Recognition of a cyanobacterial HicB family protein by a minibinder

The binder covered an exposed β-sheet on a HicB family protein from Cyanophyceae, together with the edge of that sheet and the helix beside it. This surface mixed aromatic and aliphatic patches with small polar residues and acidic side chains.

The target sequence, possibly a single domain of the protein: MVLFNHKGYVGYAEFDEEAGIFSGQVINISRDVVTFWGETIEESQKEFIISVDGYLEFCQQQNRLPEPPNNNQNQEFQLN

The starting minibinder, 77 residues long: NKLNHRFLFREIDGEVSDSLKQKVVSTVKLFLKQRYKEKGDVKPSDLKEETFNGIKVLVVEIPLESEQILILKVFLQ

Predicted complex (target, then binder):
């Protein structure tokens, strides 16, 4: 279990034994799903940064506003 | 009831390989675990290749235990 932060986006990664990689996603957004992966924790952090930047660039190219990161997660991550 | 999610997945070489599909499946399973608390029975062969607005997309439908059906559209960057 690993957490990353970039431009307010929080990335979570865990090791997937079947795939042999760390698999990750941004966890403080709900509309869009931004993913990343890496073979090591260090590689996953670099890929997280690139994927967040790529998400922002993709939204710009599509003339869509990116979903803002939710930094008040204690109030919104209740899954009940 | 059908739920739609847009996944953004960065591809490196622009081809849909078995290796790419394995990584997509890994990220889909993590999403199911984190967002829906479900073990996904998702395999690379479940990913269907489509084009959506000129963008290459992998599509999978996943029935949840709540009887909702997830439709995941994985946009390859």
């Amino acid at each position: 279990m690993v957490l990353f932060n970039h431009k307010g986006y929080v990335g979570y990664a865990e090791f997937d034994e079947e795939a042999g990689i760390f698999s990750g996603q941004v966890i403080n957004i709900s509309r869009d799903v931004v993913t990343f992966w890496g073979e090591t924790i260090e590689e996953s952090q670099k890929e997280f940064i690139i994927s967040v930047d790529g998400y922002l660039e993709f939204c710009q190219q599509q003339n869509r506003l990116p979903e803002p990161p939710n930094n008040n997660q204690n109030q919104e991550f209740q899954l009940n | 009831n059908k739920l739609n999610h847009r996944f953004l997945f960065r591809e490196i070489d622009g081809e849909v390989s078995d290796s790419l599909k394995q990584k997509v499946v890994s990220t889909v399973k993590l999403f199911l675990k984190q967002r829906y608390k479900e073990k996904g029975d998702v395999k690379p062969s479940d990913l269907k290749e489509e084009t959506f607005n000129g963008i290459k997309v992998l599509v999978v439908e996943i029935p949840l235990e709540s009887e909702q059906i997830l439709i995941l559209k994985v946009f390859l960057q």

All structures and effects came from comparing computed models of the interface, not from measurement. At the start, binder R6 and L8 paired their backbones with target V33 and T35, while the binder's first helix lay across the sheet. Each design was made from the parent sequence, the best one found up to that point.

Design 1. K23M, in the binder's first helix, had a negative predicted effect. Methionine rested against target I21 and W37 just as lysine had, so the contacts did not explain the loss. The positive charge may have suited this generally acidic target.

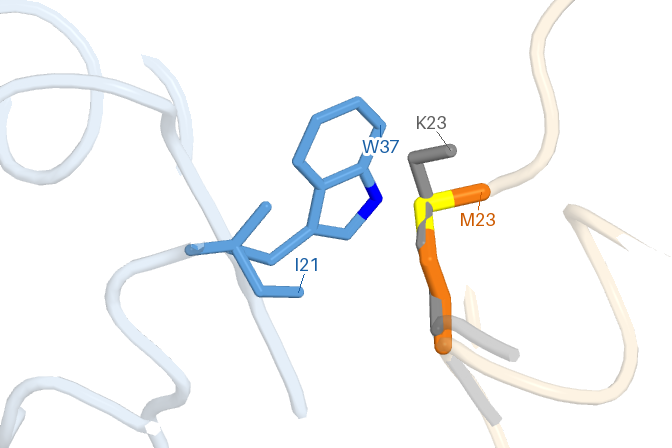
K23M beside target I21 and W37, with the old side chain in gray, the new one in orange and target residues in blue. Only one of the repeated predictions is pictured each time, with dashes for its possible hydrogen bonds; the text goes by what most predictions agree on, which may be fewer bonds.

Design 2. For T27Q, one helical turn further on, the predicted effect was negative. Glutamine stayed against target T35, bonded to target S23 through its side chain instead of its backbone, and reached the backbone of target F36. Added hydrogen bonding was not enough to improve this parent sequence.

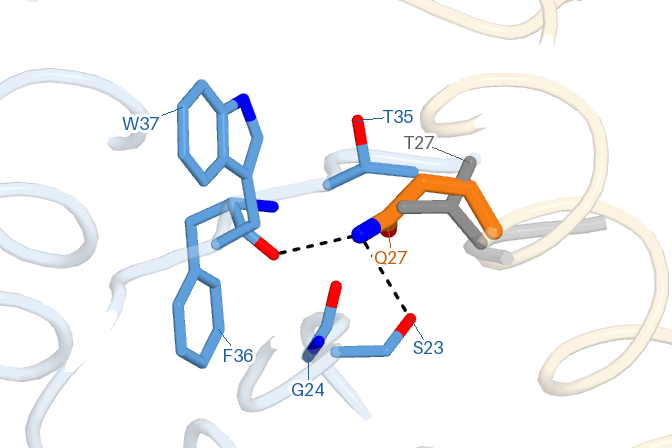
T27Q with target S23, G24, T35, F36 and W37.

Design 3. L8F/T27E/L30T/Q34E gave a strongly negative predicted effect, and the binder could not be placed reliably. In the parent sequence, L8 had nestled against target Y55 and F58, and the other three residues had lain on the sheet. Crowding at position 8 or added negative charge could have been responsible, but no mutation was isolated.

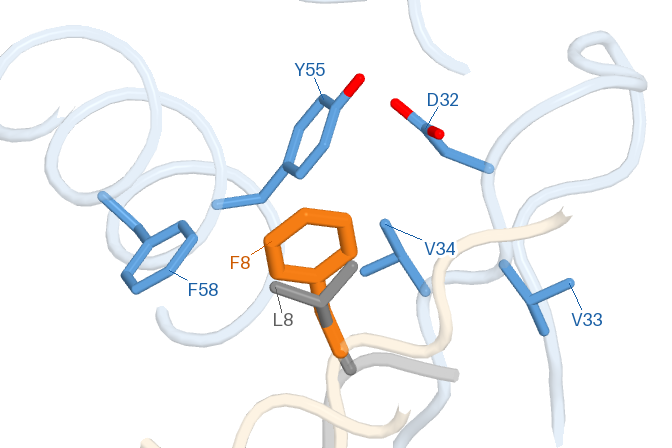
L8F with target D32, V33, V34, Y55 and F58.

Design 4. The predicted effect of L8S/F9V/S26P/R35H was strongly negative, with no dependable binding arrangement. The mutations shrank the first-strand side chains that had met target Y55, F58 and W37, and replaced hydrogen-bond partners of target D16, S23 and S30. Proline may also have distorted the binder's helix.

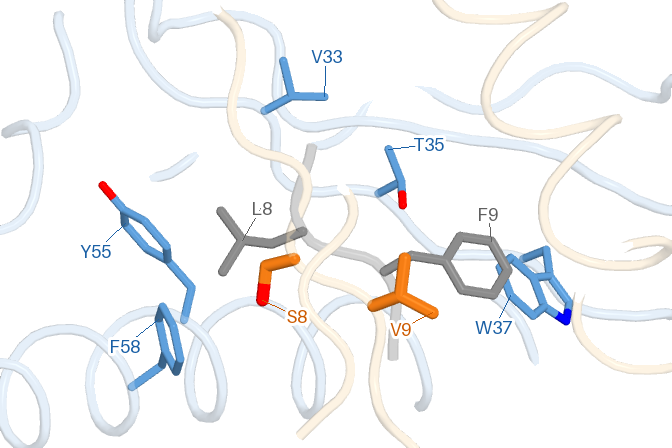
L8S/F9V with target V33, T35, W37, Y55 and F58.

Design 5. F75Y, in the binder's fourth strand, was essentially neutral in the prediction and was not retained. Neither ring made lasting contact with the target.

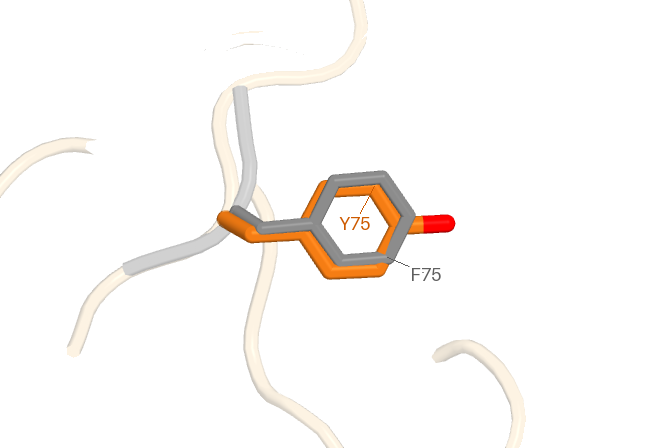
F75Y, with no target residue near enough to be drawn.

Design 6. I12K, in the loop after the binder's first strand, had a positive predicted effect. Isoleucine had made no stable contact, whereas lysine lay along target W37 and E47 and formed salt bridges with target E43 and E47. A hydrocarbon stem ending in a positive charge appeared well matched to an aromatic ring bordered by acids. This design became the parent sequence.

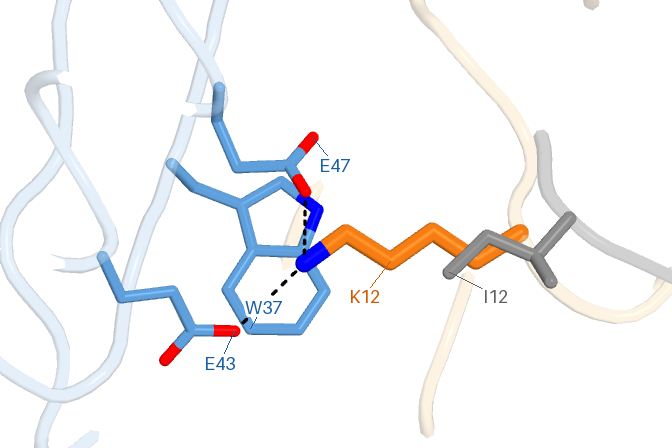
I12K with target W37, E43 and E47.

Design 7. H5F, in the binder's opening loop, left the prediction about unchanged. Phenylalanine touched target V33 where histidine had found no regular partner, but the contact brought no evident benefit and the mutation was set aside.

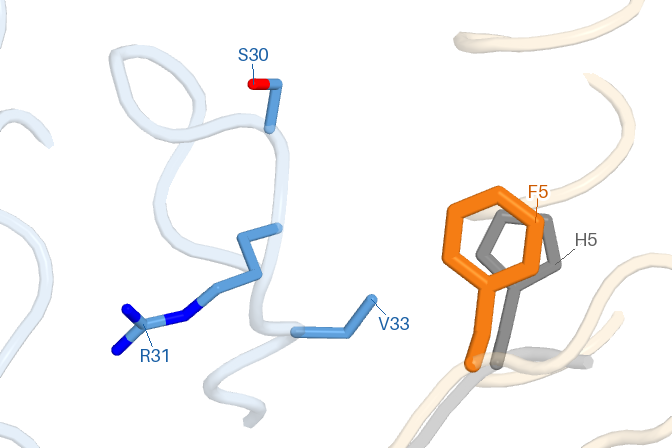
H5F with target S30, R31 and V33.

Design 8. F75Y, now in the presence of binder K12, again had a neutral predicted effect. Phenylalanine had only grazed target F58, and tyrosine held no lasting contact. The parent sequence stood.

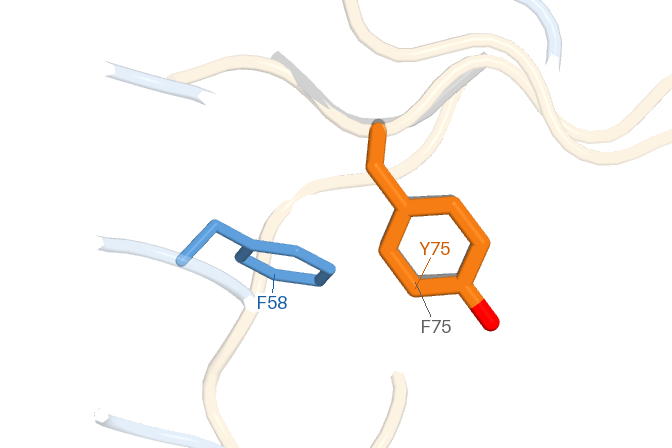
F75Y with target F58.

Design 9. A negative predicted effect followed F9Y/S26V/L30T. Tyrosine added a hydrogen bond to target W37, while valine traded bonds to target D16 and S23 for nonpolar contact with A19 and I21. Threonine bonded to target S23 but covered less of the sheet than leucine, and the salt bridge from binder K29 to target E18 disappeared. The losses along the helix may have outweighed the gains.

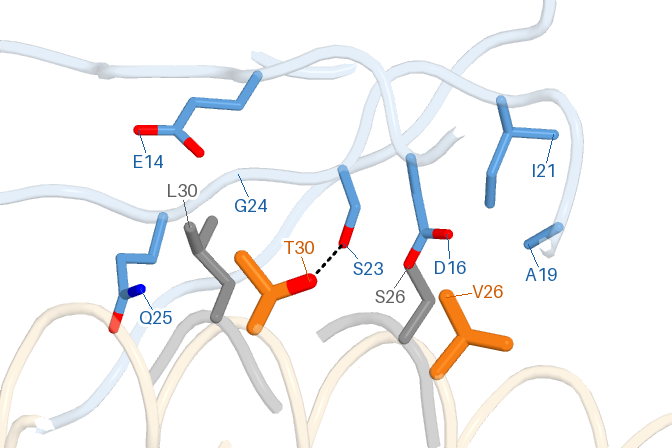
S26V/L30T with target E14, D16, A19, I21 and S23.

Design 10. With S26Y/L30N/F31V/Q77W, the predicted effect was strongly negative. Tyrosine kept a hydrogen bond to target D16, valine stayed on target V33 and tryptophan met target G54, while asparagine replaced leucine's broad contact with a bond to target S23. The binder shifted, and its L8 lost the hydrogen bonds to target T35. Weakened strand pairing was a plausible cause, though not traceable to one mutation.

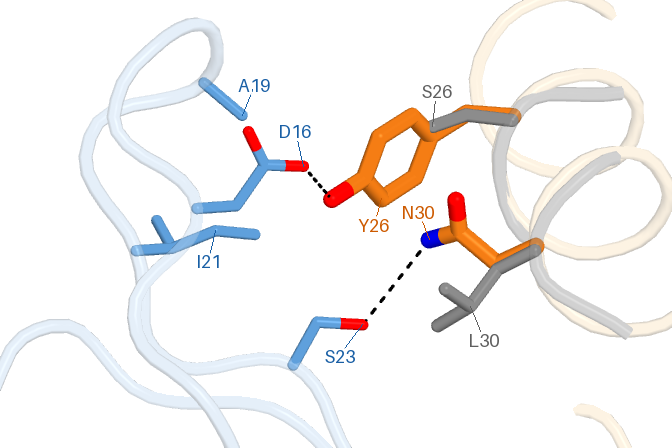
S26Y/L30N with target D16, A19, I21 and S23, the old binder overlaid on the new pose.

Design 11. F7N/K12E/R35K produced a large negative predicted effect. Asparagine gave up the ring's contacts with target V33 and T35. Glutamate lost those with target W37, E43 and E47, probably because the acids repelled it. Binder K35 still bonded to the backbone of target S30 and touched target L79, but the binder moved and its pairing with target T35 broke.

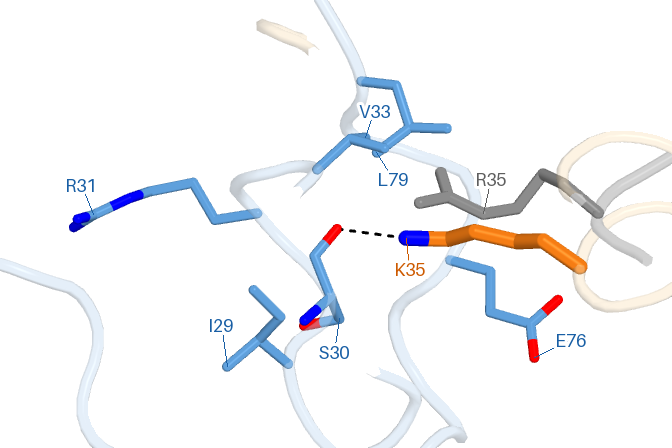
R35K with target I29, S30, R31, V33, E76 and L79.

Design 12. The predicted effect of K2E/H5F/R6P/F75Y was positive, and all four mutations entered the parent sequence. Proline removed a positive charge close to target R64, fitted against target D32, F58 and R64, and preserved the backbone bond to target V33. Binder F5 and Y75 met target V33 and F58 respectively, E2 had no stable partner, and binder R35 gained bonds to the backbone of target R31 and D32. Since H5F and F75Y had each been neutral alone, R6P was a likely contributor, although the mutations may have acted together.

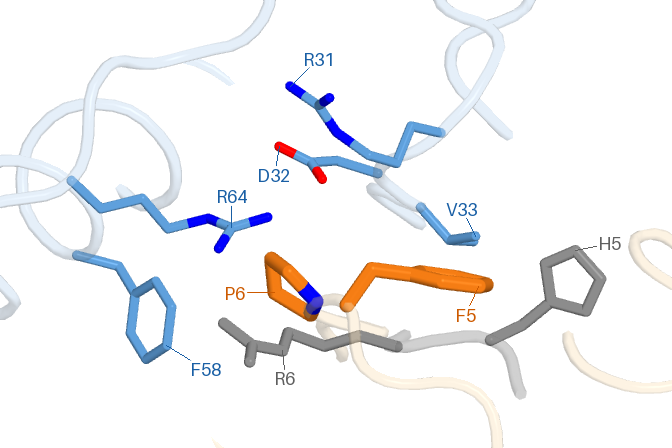
H5F/R6P with target R31, D32, V33, F58 and R64.

Design 13. P6V had a negative predicted effect. Valine kept all of proline's partners, yet binder R35 lost its bonds to the backbone of target R31 and D32. Both residues were uncharged, so proline seemed to offer more than relief from repulsion, perhaps by holding the loop in a favorable shape.

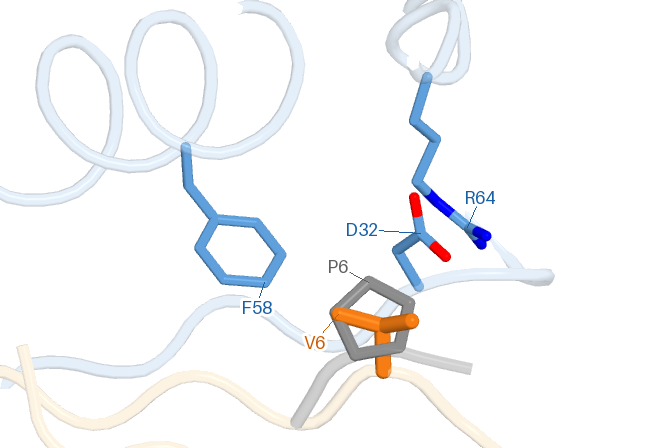
P6V with target D32, F58 and R64.

Design 14. For F5I/R10H/R35P, the predicted effect was strongly negative. Isoleucine remained on target V33, but histidine reduced the salt bridge with target E47 to a hydrogen bond. Proline abandoned arginine's bonds to the target backbone from I29 to D32 and may have disturbed the binder's helix. Binder P6 also drew away from target D32 and R64.

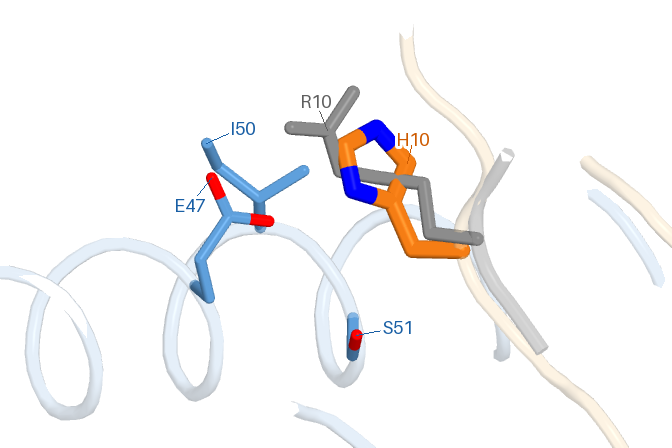
R10H with target E47, I50 and S51.

Design 15. K23I was negative in its predicted effect. Like methionine before it, isoleucine preserved contact with target I21 and W37. Both results suggested that lysine's charge mattered, even without a direct salt bridge.

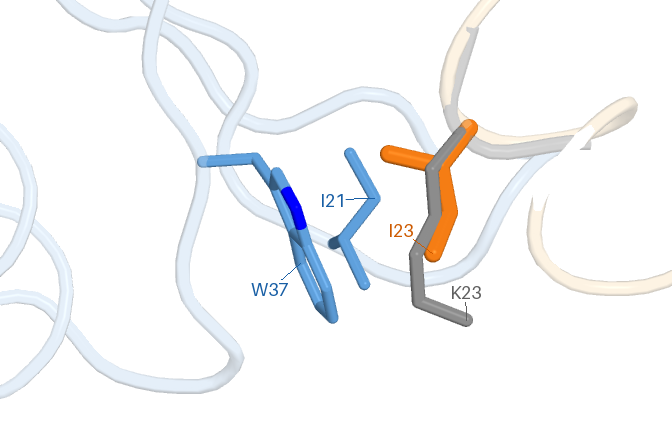
K23I with target I21 and W37.

Design 16. T27Q/L30K/Q68E gave a positive predicted effect and became the parent sequence. Glutamine stayed on target T35 and hydrogen-bonded to target S23, Q25 and the G24 backbone. Lysine exchanged leucine's nonpolar contacts for a bond to target S23, while position 68 made no lasting contact before or after. Elsewhere, binder R10 and N53 gained bonds to target W37 and Q62, and binder F5 and F7 left target V33 and T35. T27Q alone had been unfavorable in design 2, so its value apparently depended on the accompanying or intervening mutations.

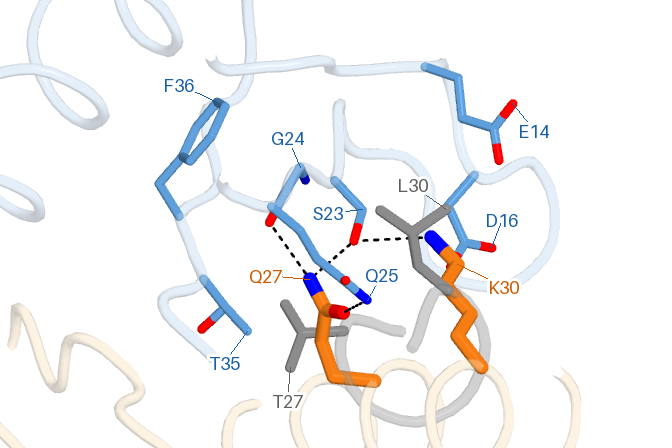
T27Q/L30K with target E14, D16, S23, G24, Q25, T35 and F36.

Design 17. A strongly negative predicted effect came with F5A/K12G/Y75F, and no reliable complex emerged. In the parent sequence, F5 had leaned on target R31, Y75 on target F58, and K12 had engaged target W37, E43 and E47. Design 6 pointed to the missing lysine as a likely cause, though it was not isolated here.

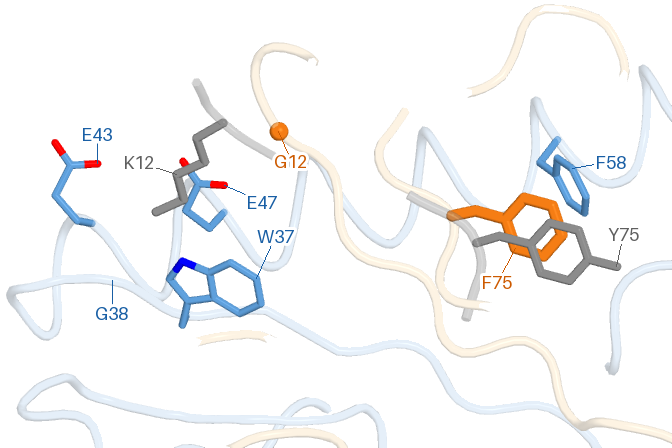
K12G/Y75F with target W37, G38, E43, E47 and F58.

Design 16 was the best overall. It carried K2E/H5F/R6P/I12K/T27Q/L30K/Q68E/F75Y, its predicted effect relative to the start was strongly positive, and its interface was modelled with confidence.

The final sequence: NELNFPFLFREKDGEVSDSLKQKVVSQVKKFLKQRYKEKGDVKPSDLKEETFNGIKVLVVEIPLESEEILILKVYLQ

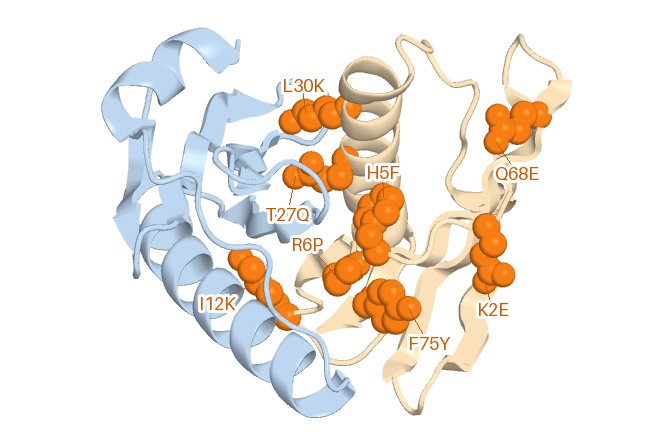
The whole final complex, with the target in pale blue, the binder in pale orange and side chains that differ from the start as orange spheres.

The predictions favored a binder that paired its backbone with target V33 and T35 through positions 6 and 8, with proline at 6 and leucine at 8 against target Y55 and F58. Binder F7, F9 and F31 covered target V33 and W37, although these residues, like L8, were only changed in combination. Long cationic side chains suited the surrounding sites: binder R10 and K12 at the target's E43/E47 patch, K23 over target I21 and W37, and R35 at the backbone of the target's S30 to D32 loop. Single mutations supported P6, K12 and K23 most directly. Over target S23 and Q25, binder Q27 and K30 were favored as part of a combination.

The predictions disfavored methionine or isoleucine at binder position 23 and valine in place of P6. The largest predicted losses came from combinations that replaced L8, loosened the strand pairing, removed the positive charge at 10 or 12, or put proline into the first helix.